# Mutating a nanobody against bacterial valine--tRNA ligase

The target is bacterial valine--tRNA ligase: MPFITEELWHAQGTTSGRERPYELILAQWPNPRAEVSKEATDAIDWVIDLTTNVRSAKNELGIPPGEKLAAFVPSPSDLAASTIERSSAAIERLARLTPVTVGEAPSGPAMQVTALSDVFVIPLEGIIDIEAEKTRLSKALEASQKEVKSLDGRLSNPHFVERAKPEAVEKAKADHAHHSAEVERLQTALARLG

The starting nanobody, numbered sequentially along its chain: QVQLVESGGGMVQPGGSLRLSCAASGFTFSDYSMSWVRRAPGKGPEWVSSILKSAKITLYADSVKGRFTISRDNAKNTLYLQMNSLKPEDTALYYCAKGGGGYLFDFYDWGQGTQVTVSS

The predicted pose of the binder on its target:
Amino acid sequence: MPFITEELWHAQGTTSGRERPYELILAQWPNPRAEVSKEATDAIDWVIDLTTNVRSAKNELGIPPGEKLAAFVPSPSDLAASTIERSSAAIERLARLTPVTVGEAPSGPAMQVTALSDVFVIPLEGIIDIEAEKTRLSKALEASQKEVKSLDGRLSNPHFVERAKPEAVEKAKADHAHHSAEVERLQTALARLG
Amino acid sequence: QVQLVESGGGMVQPGGSLRLSCAASGFTFSDYSMSWVRRAPGKGPEWVSSILKSAKITLYADSVKGRFTISRDNAKNTLYLQMNSLKPEDTALYYCAKGGGGYLFDFYDWGQGTQVTVSS
């Protein structure tokens, strides 16, 4: 690797081979540069950071990793503006974004993703809903209450308690404690949601 | 035991600013998404904003987008909400909420809230 960013890559990459993402980006760079420059390295680092953060956000939000998302950059840095202009295909392929729009995102719920010094706005229609969360918590509460009731029945049975393997009785007690704590937490959360 | 303690609320005129803080303890703060939720008088809870584990991903309700900024300091176990251009409609009890083990909106643990009042 004939470039100074390999030192940066080693500092970030640990001993795990993290340099492989950098090599994949270089292989997919849509207009291979004849020389390795600071501008090229900065653009590549920017694409890596954007890609990493978009993938992390998809994972945390439960969005399929292959799903393309729209992205807006209201106030791009000079680096971001030039990288978007020159390397749109790499951004689209690696970060799984539709072509990035310089300008304001449409109204509606959205996430903001930071790539180095730049802030991207990615619309997320319909993903955040307090009423849907109340419903989900209510169903989780029902499920945990059902488990507690079932485990109460088993643990109140002298045949089970006295004749089952000690490990099975201990697991039933641990599960009962777990679900009982979950019931209490869910009841408190639902009460706060009103 | 999870503890979330909100502070920084107060009374402010329309157009003013406040910065809310939430001190977190009893869990590994950096492993969880965090959210602000508000409850206006006589209304149910309304999600305001969330921030993911790395602090590089933030989400905003349309009603606050462009006016509020969520942030976190994982070294200090603290969540923040900078509220600018406040409107009377922002009057509410603001809660800090810890995300669950699943998706962003598994809100199991909430603080006691800090009151924000925006009026002339």
């Amino acid at each position: 690797m004939p470039f100074i960013t390999e030192e940066l890559w080693h500092a970030q990459g640990t001993t795990s081979g993290r340099e492989r993402p950098y090599e994949l980006i270089l292989a997919q760079w849509p207009n291979p540069r004849a020389e390795v420059s600071k501008e090229a390295t900065d653009a590549i680092d920017w694409v890596i950071d954007l890609t990493t953060n978009v993938r992390s956000a998809k994972n945390e939000l439960g969005i399929p990793p292959g799903e393309k998302l729209a992205a807006f950059v209201p106030s791009p840095s000079d680096l971001a503006a030039s990288t978007i202009e020159r390397s749109s295909a790499a951004i689209e392929r690696l970060a799984r974004l539709t072509p990035v729009t310089v300008g304001e995102a449409p109204s509606g719920p959205a996430m903001q993703v930071t790539a180095l010094s730049d802030v991207f706005v990615i619309p997320l229609e319909g993903i955040i809903d307090i009423e849907a969360e109340k419903t989900r918590l209510s169903k989780a509460l029902e499920a945990s209450q059902k488990e507690v009731k079932s485990l109460d029945g088993r643990l109140s049975n002298p045949h089970f308690v006295e004749r089952a393997k000690p490990e099975a009785v201990e697991k039933a007690k641990a599960d009962h404690a777990h679900h009982s704590a979950e019931v209490e937490r869910l009841q408190t959360a639902l009460a706060r949601l009103g | 035991q999870v503890q979330l303690v909100e502070s920084g609320g107060g009374m402010v005129q329309p157009g003013g600013s406040l910065r809310l803080s939430c001190a977190a303890s009893g869990f590994t703060f950096s492993d969880y998404s965090m959210s602000w939720v508000r409850r206006a008088p006589g209304k149910g809870p309304e999600w305001v904003s969330s921030i993911l584990k790395s602090a590089k991903i933030t989400l905003y309700a349309d009603s606050v987008k462009g006016r509020f900024t969520i942030s976190r300091d994982n070294a200090k176990n603290t969540l923040y909400l900078q509220m600018n251009s406040l409107k009377p409609e922002d009057t509410a009890l603001y809660y800090c909420a810890k995300g669950g083990g699943g998706y962003l909106f598994d809100f199991y643990d909430w603080g006691q809230g800090t009151q924000v009042t925006v009026s002339s």

Every structure here is a computed prediction, and every outcome is judged from the modelled interface rather than measured.

## L52->A

What happens when the binder's L52, in CDR2, shrinks to alanine? The mutation is predicted to be harmful. Leucine rests against the target's A57 and E60, whereas with alanine the model cannot place the nanobody reliably. A methyl group is probably too short to cover that patch of helix, and L52 stays.

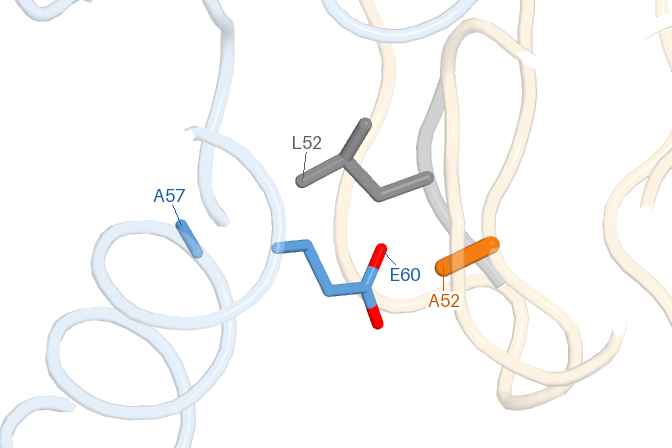
The binder's L52->A beside target A57 and E60, with the old side chain gray, the new one orange and target residues blue. The close-ups each come from a single predicted structure, whose polar contacts are dashed; the text follows the consensus of the predictions, so the two can differ.

## I57->Y

How does a tyrosine fare in place of I57, also in CDR2? This candidate is less likely to bind, by the model. The isoleucine touches the target's A57, M111 and V113, a nonpolar patch where helix meets strand. Tyrosine yields no trustworthy pose, perhaps because its long, polar-tipped ring fits that space poorly.

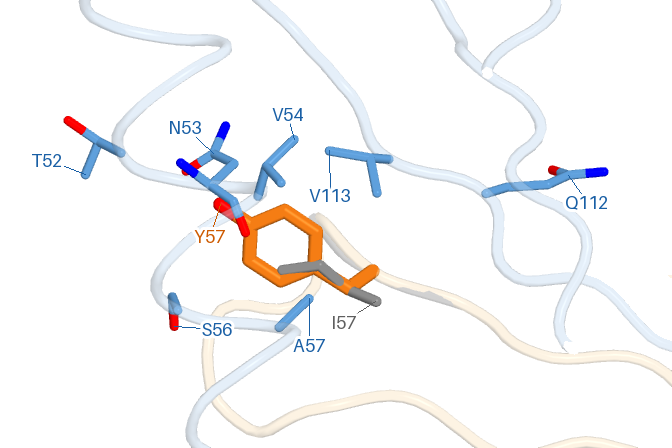
I57->Y laid onto the earlier pose, among target T52, N53, V54, S56, A57, Q112 and V113.

## L52->H

What about histidine at the binder's position 52? By the model, binding becomes less likely. Leucine's contacts with target A57 and E60 give way to an uncertain arrangement of the two chains. Histidine is much nearer to leucine in size than alanine is, so shape or nonpolar character seems to matter as well as bulk.

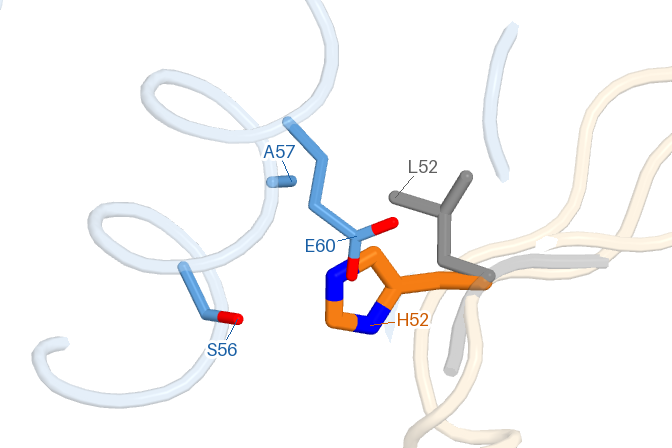
L52->H overlaid on the earlier pose, near target S56, A57 and E60.

## L52->K

And if the binder's L52 becomes a positively charged lysine? That is predicted to be very harmful. One might expect lysine to pair with the target's E60, but no dependable complex emerges. Glutamate has a hydrocarbon stem as well as a charged tip, and leucine may suit the surface that this stem forms with target A57.

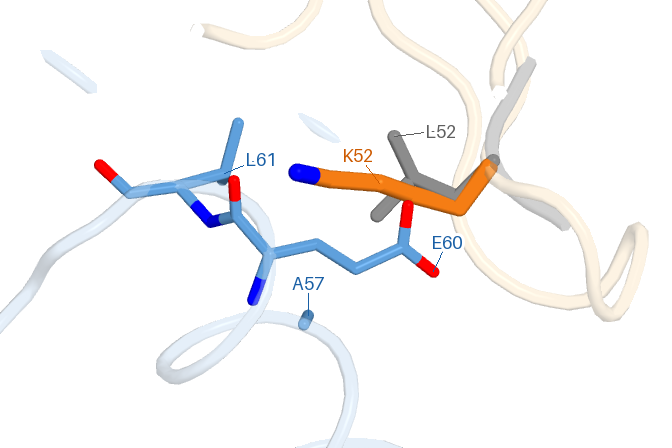
L52->K superimposed on the earlier pose, with target A57, E60 and L61.

## L52->Y

Where does a large aromatic residue at the same position leave us? With L52->Y the nanobody is far less likely to bind, by the model. No convincing pose replaces the one in which leucine meets target A57 and E60. Smaller, polar, charged and larger residues have all done worse, suggesting a preference for a medium-sized aliphatic side chain.

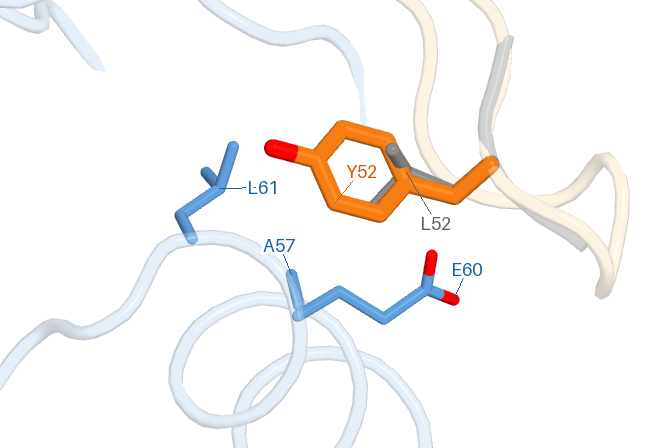
L52->Y set onto the earlier pose, next to target A57, E60 and L61.

## L59->K

What does lysine do in place of another CDR2 leucine, L59? The model predicts serious harm. This leucine nestles among the target's L61, M111 and I128, all hydrophobic, and the lysine candidate cannot be positioned with confidence. Burying a charge there would presumably strip it of water without offering a partner. The starting sequence remains the working design.

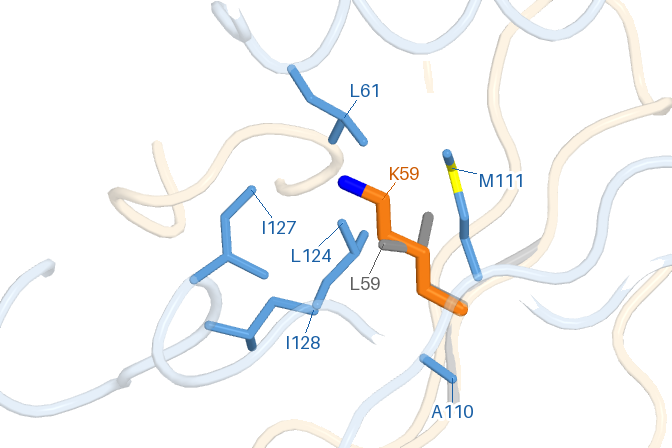
L59->K laid onto the earlier pose, amid target L61, A110, M111, L124, I127 and I128.

## G102->K

Suppose the lysine goes into CDR3, replacing G102: what then? The candidate is more likely to bind, by the model, and becomes the working design. Neither the glycine nor the lysine touches the target consistently, and elsewhere the binder's L59 loses its contact with target I128. The contacts do not explain this gain.

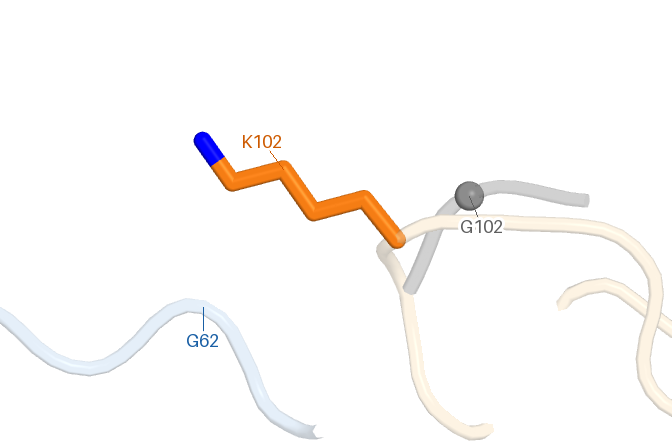
The binder's G102->K, shown with target G62.

## Y103->F

Does it matter if Y103, next along CDR3, gives up its hydroxyl to become phenylalanine? The mutation is predicted to be harmless, though it brings no benefit. Tyrosine lies against the target's R136, while phenylalanine only grazes it. Neither the hydroxyl nor the closer contact appears to count for much, and the working design keeps Y103.

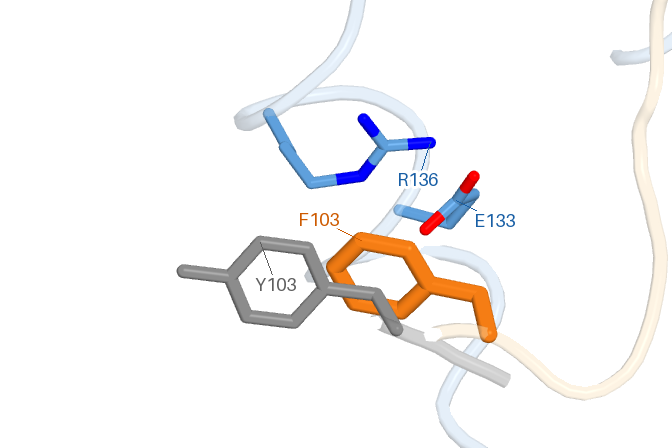
Y103->F near the target's E133 and R136.

## K56->R

What comes of exchanging one positive residue for another, with K56->R in CDR2? By the model, binding is about as likely as before. Arginine preserves both the salt bridge to target D49 and the backbone-to-backbone hydrogen bond with target T114, although it no longer leans on target N53. Either base seems able to serve the aspartate, and K56 is retained.

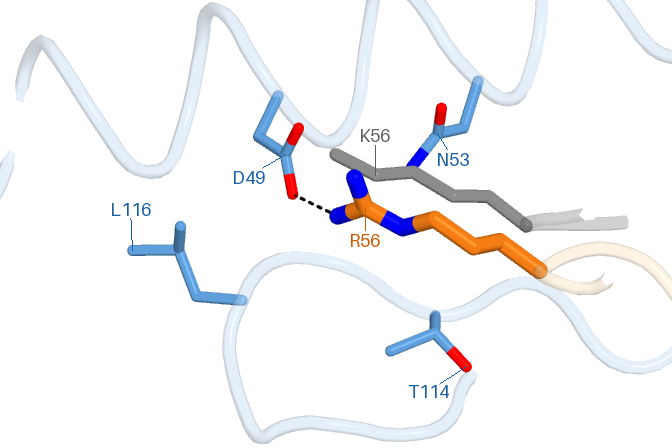
K56->R with the target's D49, N53, T114 and L116.

## K53->Y

How does the nanobody respond when K53 of CDR2 turns into tyrosine? It is much less likely to bind, by the model. The lysine lies along the target's E60 and hydrogen-bonds to it through the binder's backbone. With tyrosine, the placement of the nanobody becomes unreliable. Losing a positive charge near the glutamate could be responsible, as could the bulk of the ring.

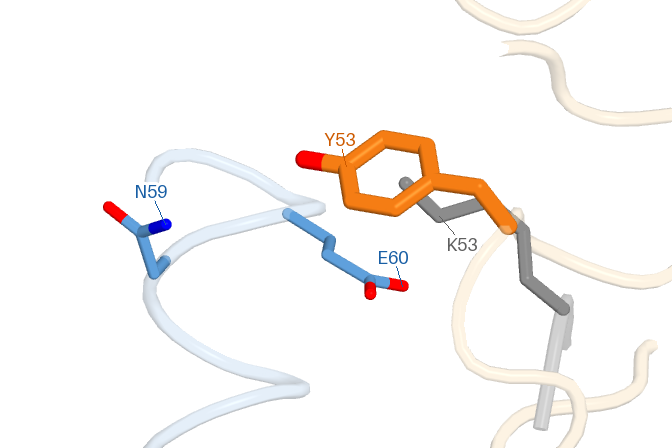
K53->Y beside the target's N59 and E60.

## K53->L

What if the binder's K53 becomes leucine instead? The prediction is that this mutation is harmful. Leucine keeps both the packing and the backbone hydrogen bond with target E60, so the contacts alone give no reason. Lysine may add a longer-range attraction to the glutamate, even without forming a salt bridge, and it stays in the working design.

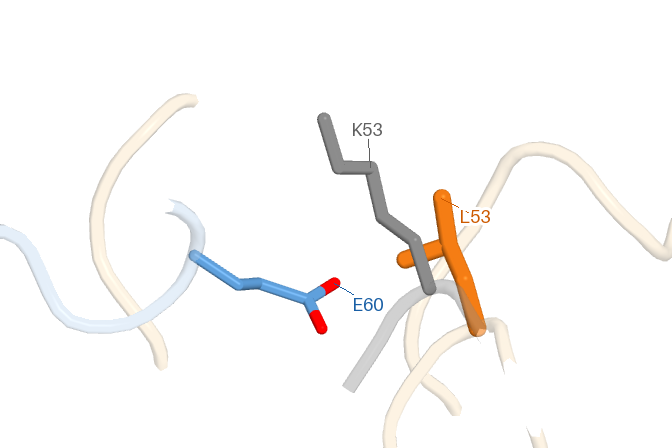
K53->L alongside target E60.

## L59->D

What would a negative charge do at the binder's position 59? L59->D is predicted to be severely harmful. In the working design, leucine sits against target L61, M111 and L124, while the aspartate candidate has no credible pose. Charges of both signs have now fared badly here, which points to a need for hydrophobic contact.

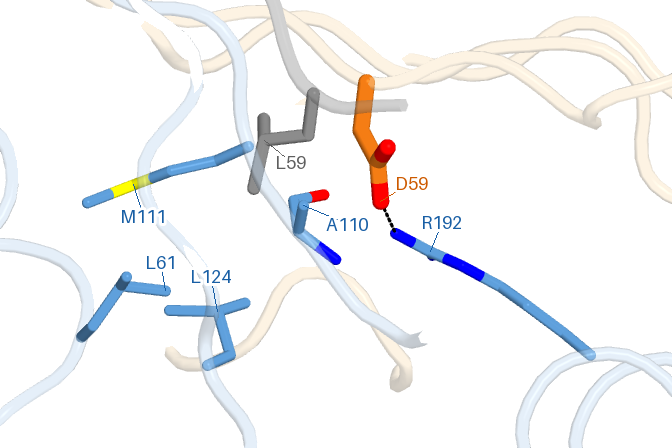
L59->D with target L61, A110, M111, L124 and R192.

## F105->L

What follows from trading the ring of F105, in CDR3, for leucine? This mutation is predicted to be helpful, and it is carried forward. Phenylalanine contacts the target's I128 and I130, and leucine keeps only I128. Nearby, however, the binder's F107 gains a backbone hydrogen bond to target E133, and its Y108 gains a hydrogen bond to target E182. The smaller side chain, still hydrophobic, may let the loop settle so that its neighbours reach their partners.

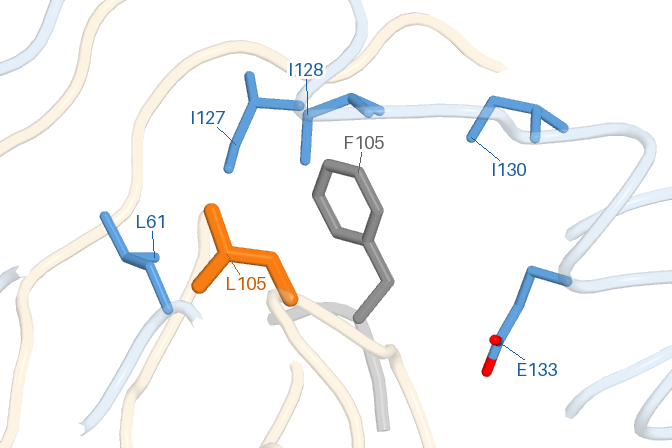
F105->L among target L61, I127, I128, I130 and E133.

## S54->N

Back in CDR2, what is the effect of replacing S54 with asparagine? By the model, the nanobody becomes more likely to bind. Serine has no lasting contact with the target. Asparagine hydrogen-bonds to the target's N53 and S56, and its backbone bonds to the target's E60. Its longer side chain, with an amide that both donates and accepts hydrogen bonds, plausibly spans a gap that serine cannot. N54 joins the working design.

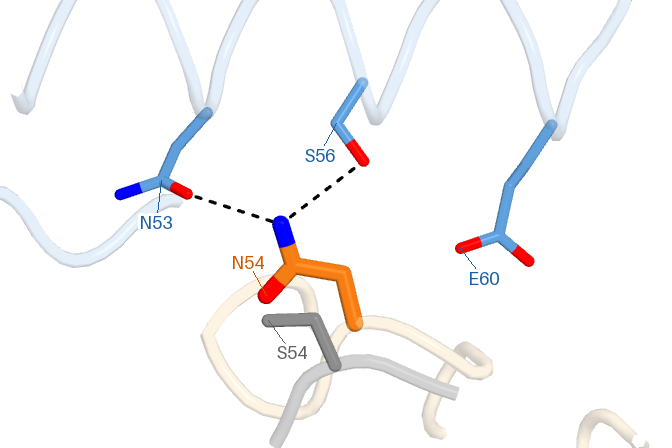
S54->N next to the target's N53, S56 and E60.

## K53->H

With that asparagine next door, how does histidine do in place of the binder's K53? Binding is far less likely, by the model. Lysine still has its packing and backbone hydrogen bond with target E60, but the histidine candidate cannot be placed with any certainty. Histidine is mostly uncharged at neutral pH, so every replacement tried here removes the charge. The two rings do worse than leucine, which suggests an added cost of shape.

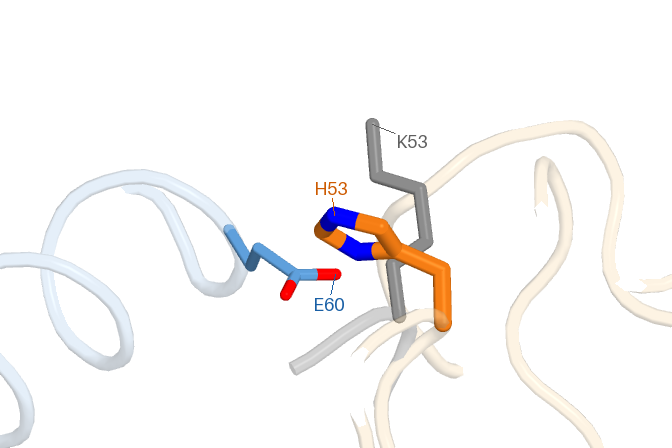
K53->H overlaid on the earlier pose, with target E60.

## Y108->F

What changes when Y108, in CDR3, loses its hydroxyl to become phenylalanine? The model predicts harm. Tyrosine rests on target L137 and R185, hydrogen-bonds to target E182 and R185, and also bonds to R185 through its backbone. Phenylalanine loses the side-chain bonds, shifts the backbone bond to target R192, and extends its packing to target L186 and A189.

The effects spread. The binder's L104 and F107 gain packing, but its Y60 loses a backbone hydrogen bond with target A110, and its D62 and Y95 part from target S107 and R192, respectively. The added nonpolar contact apparently does not repay these losses, so Y108 stays.

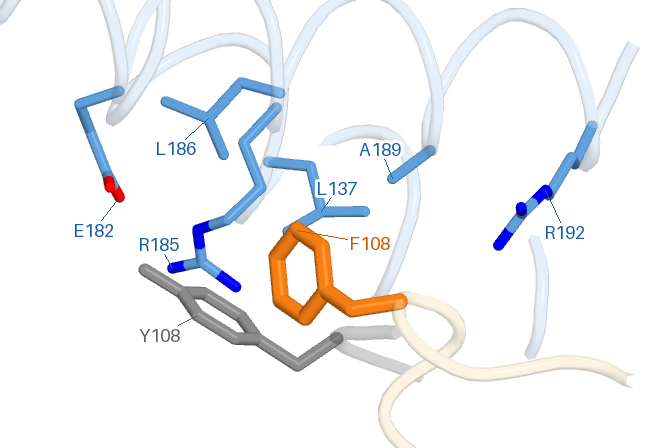
Y108->F among target L137, E182, R185, L186, A189 and R192.

## K56->R alongside N54 and L105

How does K56->R behave now that the working design carries N54 and L105? Once more it is predicted to be harmless, with no clear gain. Arginine matches lysine's salt bridge to target D49, its packing against target N53 and T114, and its backbone pairing with T114. An additional hydrogen bond to the backbone of T114 makes no evident difference, and the mutation is not adopted.

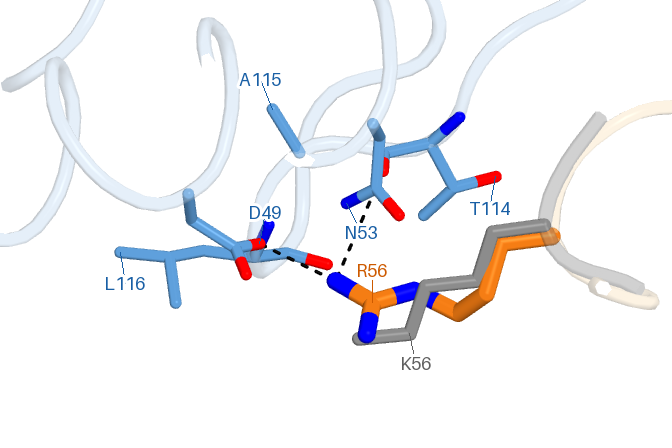
K56->R with target D49, N53, T114, A115 and L116.

## What the predictions favor

The best design combines G102->K, F105->L and S54->N. By the model, it is far more likely to bind than the starting nanobody, and its interface is predicted with confidence.

Its sequence is: QVQLVESGGGMVQPGGSLRLSCAASGFTFSDYSMSWVRRAPGKGPEWVSSILKNAKITLYADSVKGRFTISRDNAKNTLYLQMNSLKPEDTALYYCAKGGGKYLLDFYDWGQGTQVTVSS

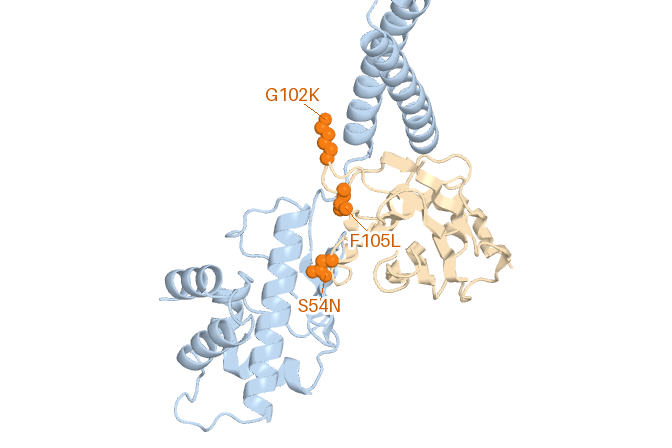
The whole final complex, with the target pale blue, the binder pale orange and the side chains that differ from the start as orange spheres.

So what does this target want from a binder? In CDR2, the predictions favor branched aliphatic residues at L52, I57 and L59, which cover the target's helix from S56 to L61 and reach its M111. Around them they favor asparagine at binder position 54 for hydrogen bonds to that helix, lysine at 53 beside target E60, and lysine or arginine at 56 opposite target D49. The backbones of the binder's K56, T58 and Y60 pair with the target's strand at T114, Q112 and A110.

In CDR3, the predictions favor leucine over phenylalanine at 105, a tyrosine at 108 that can hydrogen-bond to target E182 and R185, and, for unclear reasons, lysine over glycine at 102. Position 103 accepts tyrosine or phenylalanine. The binder's framework residues R39, P45 and W110 meet the target around R192 and L193, though no mutation tests their importance.

The changes to avoid, by the model, are a charge at binder position 52 or 59, a ring at 52, 53 or 57, shrinking L52 to alanine, and removing either the charge of K53 or the hydroxyl of Y108.